# Fitting a minibinder to a nucleotidyltransferase domain

The surface covered here has two parts: a short helical stretch displaying a phenylalanine and a proline, and a loop offering a leucine and exposed backbone. It belongs to a polymerase beta nucleotidyltransferase domain-containing protein from Oscillospiraceae. Our 63-residue minibinder meets it mainly with helices 3 and 4.

Target: MRIFPRRCEGADTLKYIFPSMQKEVQKVIDVIKSIDCIQRIIIFGSAVTLNCGMRSDLDIAVDAPGITDEDEFLRIIRPIKRAVDVETDIIHYNSIQSELLLNEINTKGVDVYDNRVC

Starting binder: MEFFEKLSLSELREYAERFIRIAEERGLYRNAYLIRYNAGWAETADQAALVAFHAREELIRNQ

Computed backbone of the complex, before any changes:
């Protein structure tokens, strides 16, 4: 089953990221602009909830539908891991099998980068 | 969230203080701490509005 919303580019969604994480998310955006195979970056988890705290990880879902090989995905996201100064948990959106996780991302996640055609 | 987006930074900080007091009165001390922590990071009205919105929603959930 494949259900996720389409989003127009240009929406200022950084303001929906909790303040302490906004700088780190901007670093992610800056890095991934040069990675053509990434269509969307969705921030979820504690960075988009009141549970955002001092030791929170940055949870990132990467929508890259042309990538089907896990080793290739790990190579693609390495620049993201290098750019961010907090612990990151980066997942391949297109490979998620958990309905609960997918629903959390689709209902509460914040699309901070969207290179899809509206 | 539309309500908070119309408020000034000072009004939003006042709401955050009210939500902290409500959380403390209900014994929700972790929520009170998290509201205070995140409000402390908020330097703009947009940031403070996000904190106030989530604080209110969490308190509604924990009545």
């Amino acid at each position: 089953m494949r259900i996720f919303p389409r989003r127009c580019e240009g929406a200022d969604t950084l303001k929906y990221i909790f303040p302490s994480m906004q700088k780190e998310v901007q670093k992610v955006i800056d890095v991934i602009k040069s990675i053509d195979c990434i269509q969307r970056i969705i921030i979820f988890g504690s960075a988009v909830t009141l549970n955002c705290g001092m030791r929170s990880d940055l949870d990132i879902a990467v929508d890259a539908p042309g990538i089907t090989d896990e080793d290739e995905f790990l190579r693609i996201i390495r620049p993201i891991k290098r750019a961010v100064d907090v612990e990151t948990d980066i997942i391949h959106y297109n490979s998620i099998q958990s309905e609960l996780l997918l629903n959390e991302i689709n209902t509460k996640g914040v699309d901070v980068y969207d290179n899809r055609v509206c | 969230m539309e309500f908070f987006e119309k408020l000034s930074l000072s009004e939003l900080r006042e709401y955050a203080e009210r939500f902290i007091r409500i959380a403390e009165e209900r014994g929700l001390y972790r929520n009170a701490y998290l509201i205070r922590y995140n409000a402390g990071w908020a330097e703009t009205a947009d940031q403070a509005a996000l904190v106030a919105f989530h604080a209110r929603e969490e308190l509604i959930r924990n009545q």

Every structure and binding outcome below is a computational prediction, not a measurement. Each candidate is built on, and compared with, the best design so far, called the parent. Swaps always refer to binder residues.

## Helix 2 and the helix 4 contact with Q22

Is I22E a downgrade from the starting design? Prediction: No, an upgrade. Binder position 22, on helix 2, makes no steady target contact as either residue. Elsewhere, binder Y37 gains a hydrogen bond to the backbone of target M54, so the benefit may be indirect. I22E is carried forward.

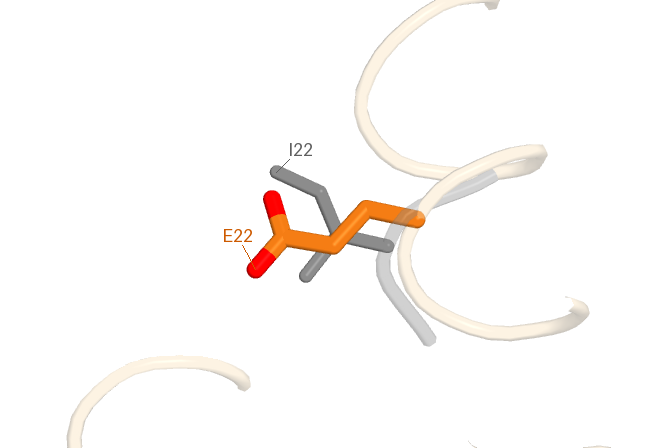
I22E, with no target residue near enough to draw; close-ups show old side chains in gray, new ones in orange and target residues in blue. Here and below, any dashes link polar atoms that lie close in one sampled model; only those that persist from model to model count as bonds in the text.

Does the Q47S variant hold the target as well as its parent? Prediction: No, it holds less well. Binder Q47, on helix 4, lies against target P19 and Q22 and hydrogen-bonds to the latter. Serine keeps only P19, probably being too short to reach Q22. Binder L34 also loses touch with target N51, and Y37 loses its new hydrogen bond. Q47 stays.

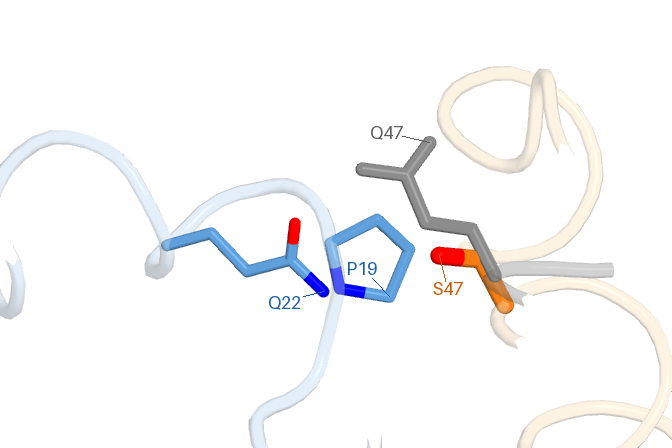
Q47S beside target P19 and Q22.

## Around target F18 and the L50 loop

How does binding fare with N31Y/L34N/A48L? Prediction: Greatly improved. On helix 3, binder N31 had no steady contact, whereas tyrosine rests on target L50. Binder L34 leaned on target L50 and N51; asparagine instead hydrogen-bonds to the L50 backbone and touches C52. Position 48, on helix 4, stays off the target.

Nearby, binder Y37 picks up target S20, while binder N38 adds contact with P19 and a bond to the S20 backbone. They give up their backbone bonds to target M54 and L50, respectively. No single swap can take the credit, and all three enter the parent.

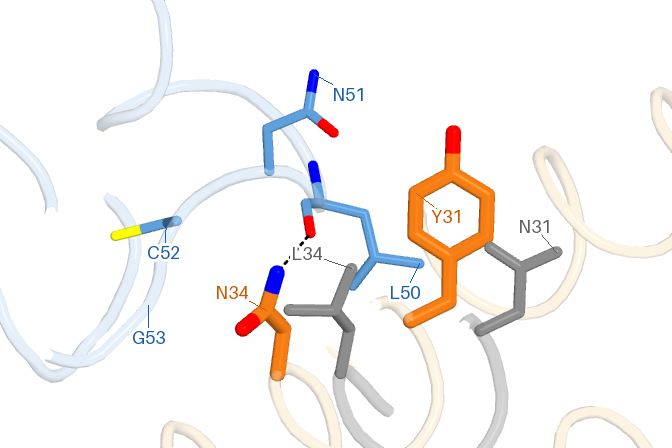
L34N and N31Y beside target L50, N51, C52 and G53.

Would you expect H54Y to loosen the binder's hold? Prediction: Yes, considerably. At binder position 54, on helix 4, both histidine and tyrosine sit against target F18, and binder Y33 even gains contact with target M54. The contacts do not explain the drop, though the larger ring may fit poorly. H54 stays.

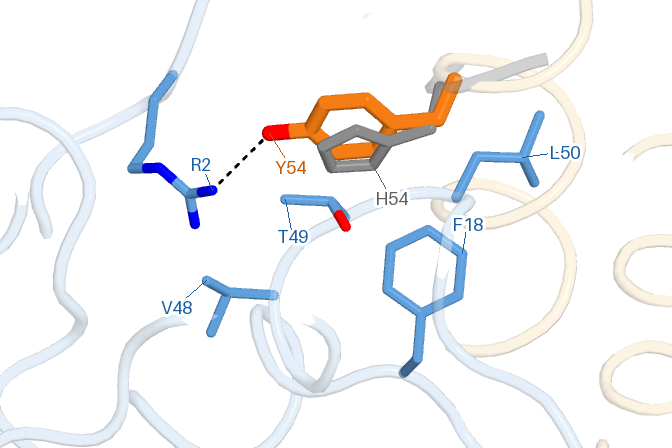
H54Y with target F18, V48, T49 and L50.

Does the N38E variant lose affinity? Prediction: Yes, affinity is lost. Binder N38, on helix 3, bridges both parts of the site, touching target F18 and P19 and hydrogen-bonding to S20 and the backbones of S20 and C52. Glutamate loses the C52 bond, plausibly because a carboxylate has no hydrogen to donate. The pose shifts, taking binder N34 off target C52 and binder Y37 off target G53 and M54. The swap is dropped.

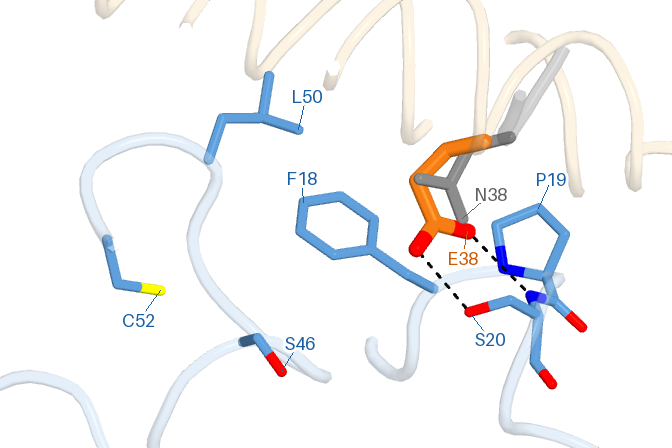
N38E among target F18, P19, S20, L50 and C52.

Is Y31R harmful or helpful to the complex? Prediction: Very harmful. Arginine still reaches target L50, and binder E58 gains a bond to that residue's backbone. A flexible, charged chain may simply cover leucine less well than a tyrosine ring does. Y31 stays.

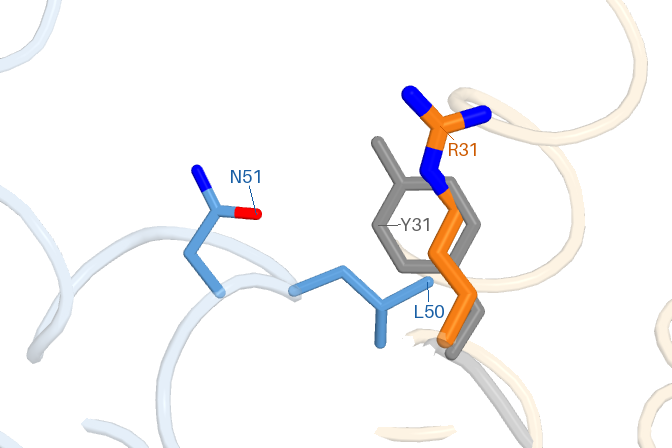
Y31R beside target L50 and N51.

Should R30H/Y31D/A42T count as a downgrade? Prediction: Yes, a severe one. In the parent, binder R30 hydrogen-bonds to target N51, Y31 covers target L50, and A42, in the loop after helix 3, touches target P19. The variant cannot be placed reliably on the target. Aspartate seems a poor partner for leucine, but the blame cannot be divided, and none of the swaps is kept.

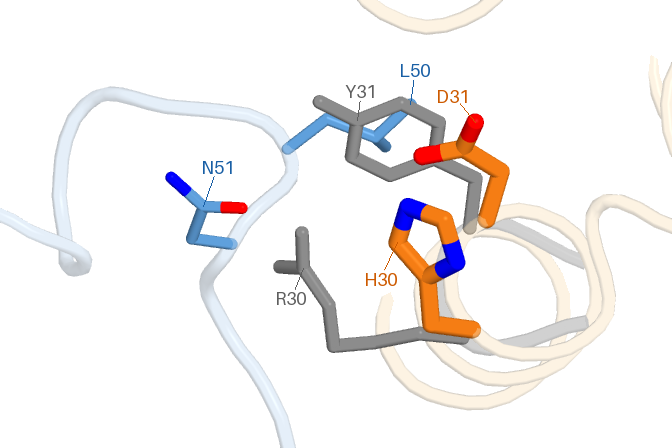
Y31D and R30H near target L50 and N51, with the variant laid onto the parent's pose.

Does the binder hold on as well with N38R? Prediction: No, far less well. No trustworthy bound arrangement emerges. Arginine is probably too long for the space where asparagine links target S20 and C52. N38 stays.

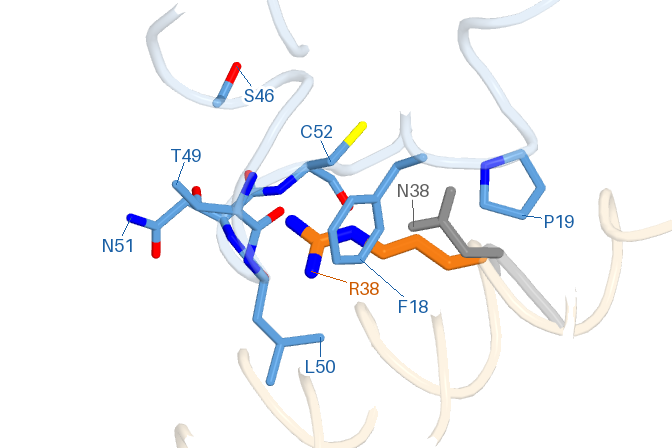
N38R laid onto the parent's pose, near target F18, P19, L50 and C52.

What does I35L do to binding? Prediction: It impairs it. Both isomers contact target L50 from helix 3, and the variant adds contacts from binder M1 to target Y16 and binder H54 to target L50. These do not account for the loss; isoleucine's branching may just fit better. I35 stays.

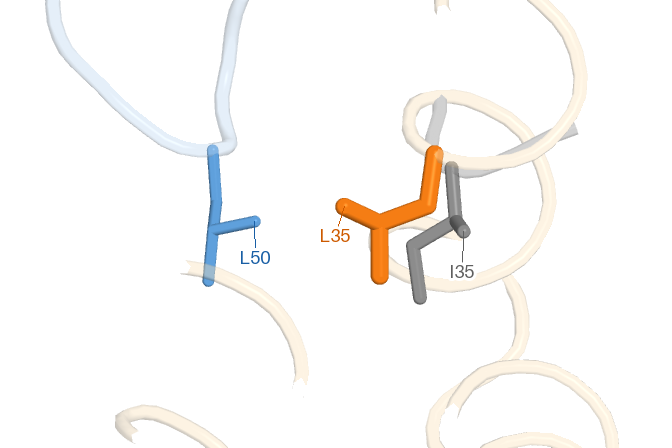
I35L beside target L50.

Would Y31W loosen the hold? Prediction: Yes, it loosens. Tryptophan meets target L50 as tyrosine does, with no other change in contacts. Together with Y31R, this suggests that tyrosine's particular size and shape matter. The parent stands.

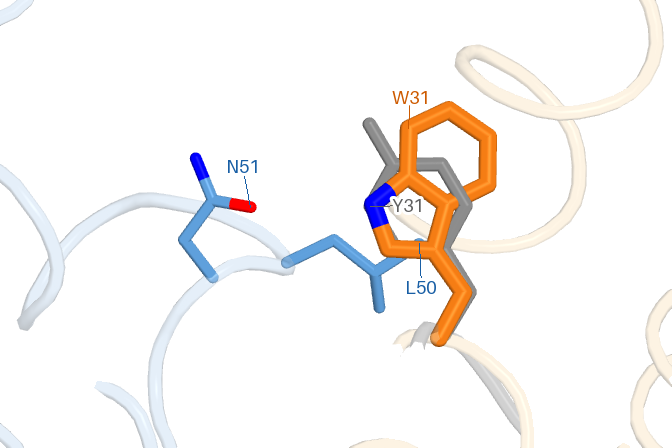
Y31W beside target L50 and N51.

Does N38Q cost affinity? Prediction: Yes, it does. Glutamine keeps asparagine's hydrogen-bond partners and adds packing on target C52, while binder N34 loses its own contact there. Glutamate, arginine and glutamine are all longer than asparagine, so length is a likely shared problem. N38 stays.

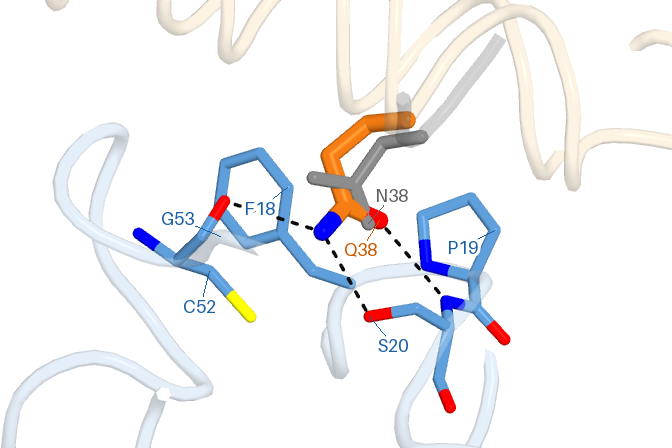
N38Q with target F18, P19, S20, C52 and G53.

Does N34Q help or harm the complex? Prediction: It harms it greatly. Glutamine keeps the bond to the target L50 backbone and trades packing on C52 for a backbone bond. Binder Y37 and N38 regain their bonds to the target M54 and L50 backbones, and binder M1 reaches target Y16.

However, binder Y31 comes off target L50, Y37 off S20 and N38 off P19. The extra methylene seems to buy hydrogen bonds at the expense of close packing. N34 stays.

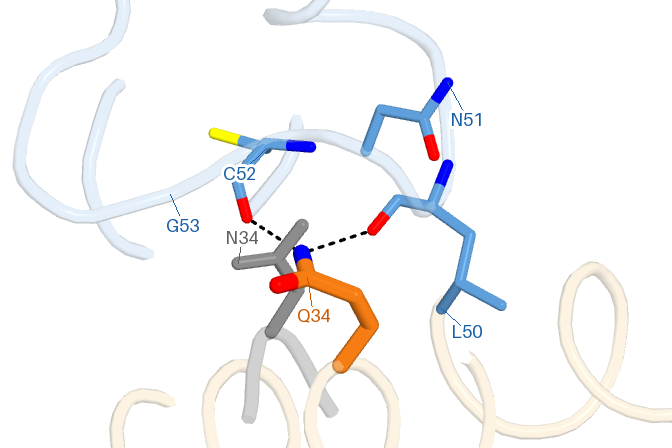
N34Q beside target L50, N51, C52 and G53.

## Helix 2 and the contacts around F18 and P19

Is R26Q a step down from the parent? Prediction: No, a step up. Neither residue makes steady target contact from this spot on helix 2. Binder V51 newly touches target F18, but the contacts do not show how a distant swap helps. R26Q is carried forward.

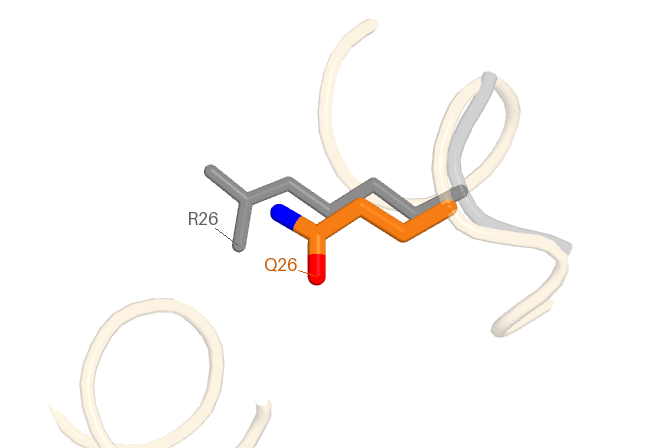
R26Q, with no target residue near enough to draw.

Does Y31L/Y37L/H54I hold the target as well as before? Prediction: No, much less well. Three rings become aliphatic side chains: binder Y31 lay on target L50, Y37 on target S20, G53 and M54, and H54 on target F18. The binding position becomes uncertain. Hydrophobicity alone seems insufficient, though no one swap can be singled out. All are discarded.

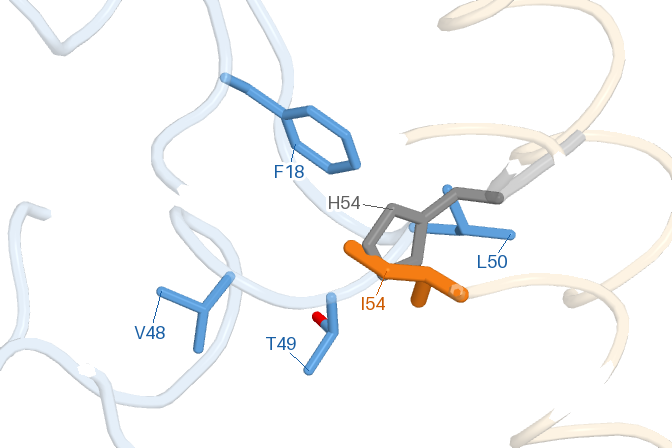
H54I with target F18, V48, T49 and L50.

How does binding respond to H54V? Prediction: It is badly impaired. This swap alone leaves no convincing pose. Short, branched valine may not replace histidine's ring against target F18. Since larger tyrosine also fares poorly, the site appears to want a close match in shape. H54 stays.

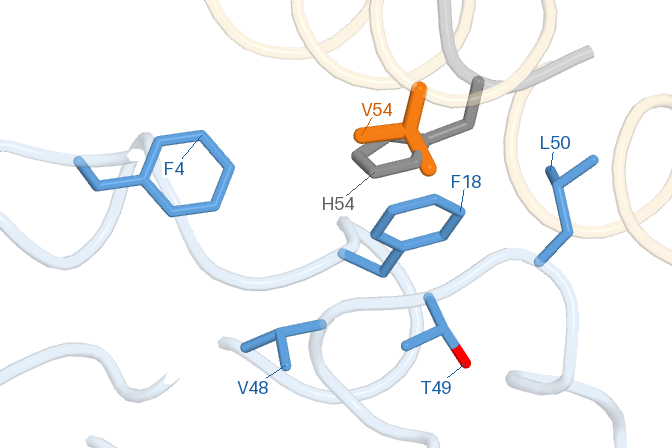
H54V with target F4, F18, V48, T49 and L50.

Would you expect A42L to loosen the grip? Prediction: Yes, sharply. Binder A42 meets target P19 with just a methyl group, and with leucine there the complex has no dependable pose. Crowding is the likely cause. A42 stays.

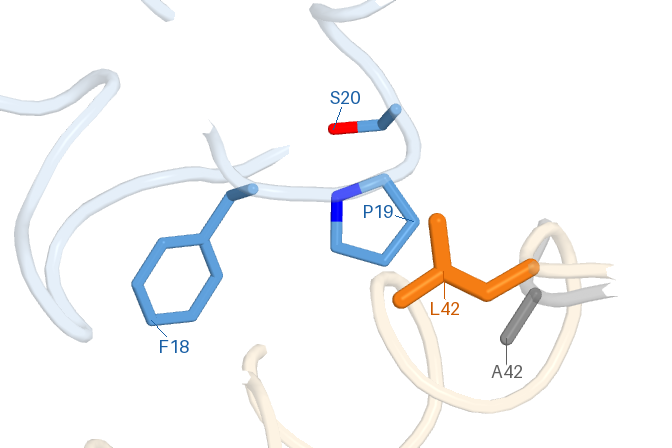
A42L laid onto the parent's pose, near target F18, P19 and S20.

## Helices 1 and 4

Does the E2S variant lose affinity? Prediction: No, affinity is about preserved. Neither residue at this helix 1 position steadily touches the target, so the charge probably matters little. The parent keeps E2.

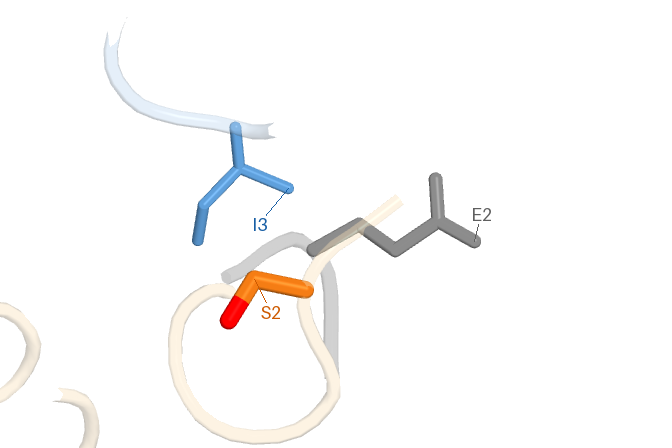
E2S near target I3.

Is F53E harmful or helpful? Prediction: Neither; roughly neutral. Although it neighbours binder H54 on helix 4, position 53 engages the target as neither phenylalanine nor glutamate, which may explain the tolerance. The parent keeps F53.

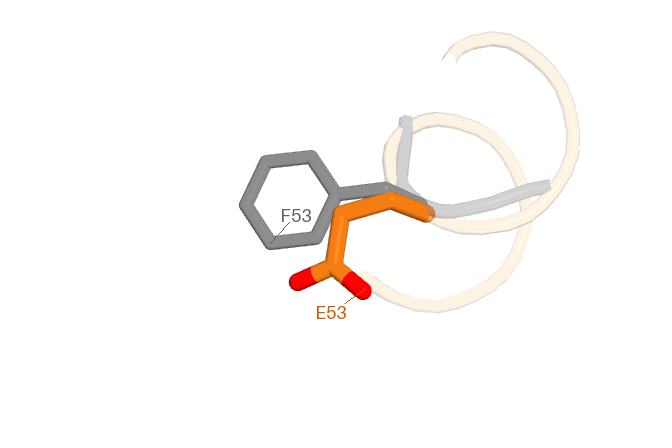
F53E, with no target residue near enough to draw.

Is E5D a downgrade? Prediction: No, essentially a lateral move. Binder E5, on helix 1, forms a salt bridge with target K15 that the shorter aspartate loses. The bond from binder R30 to target N51 also disappears. Both seem dispensable, perhaps because water competes well for such polar groups. The parent keeps E5.

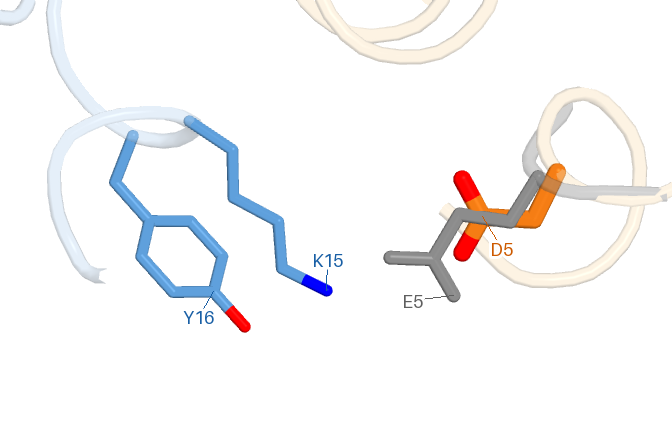
E5D beside target K15 and Y16.

## What this target wants

The best design carries I22E/R26Q/N31Y/L34N/A48L. It is predicted to bind far better than the start, with a confidently modelled interface.

Final binder: MEFFEKLSLSELREYAERFIREAEEQGLYRYAYNIRYNAGWAETADQLALVAFHAREELIRNQ

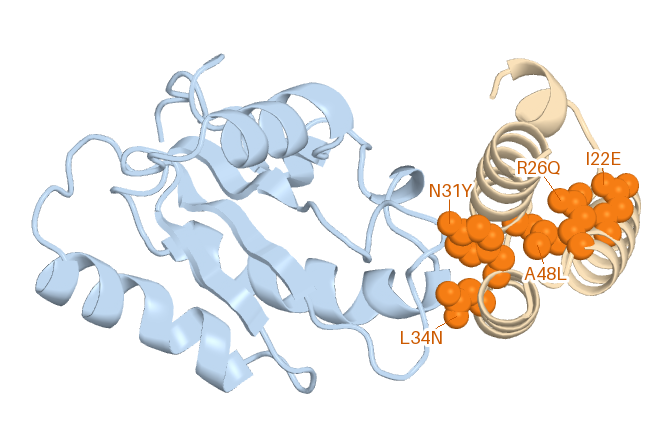
The final complex, with the target in pale blue, the binder in pale orange and side chains that differ from the start as orange spheres.

The predictions favor covering target L50 with binder Y31 and I35, and meeting the target backbone with short amides: N34 for L50, and N38 for S20 and C52. Against target F18 they favor histidine at binder position 54. Beside target P19 they favor a small alanine at 42, and a glutamine at 47 that can also reach target Q22. Binder Y37, W41, L50, V51 and E58 add further packing, though none is tested alone.

Away from the interface, the predictions favor E22 and Q26 on helix 2 and tolerate the swaps tried at binder positions 2, 5 and 53. They argue against longer side chains at 34 and 38, bulk at 42, shortening 47, and replacing Y31, I35 or H54 on general resemblance. On this surface, a close fit appears to matter more than an extra hydrogen bond.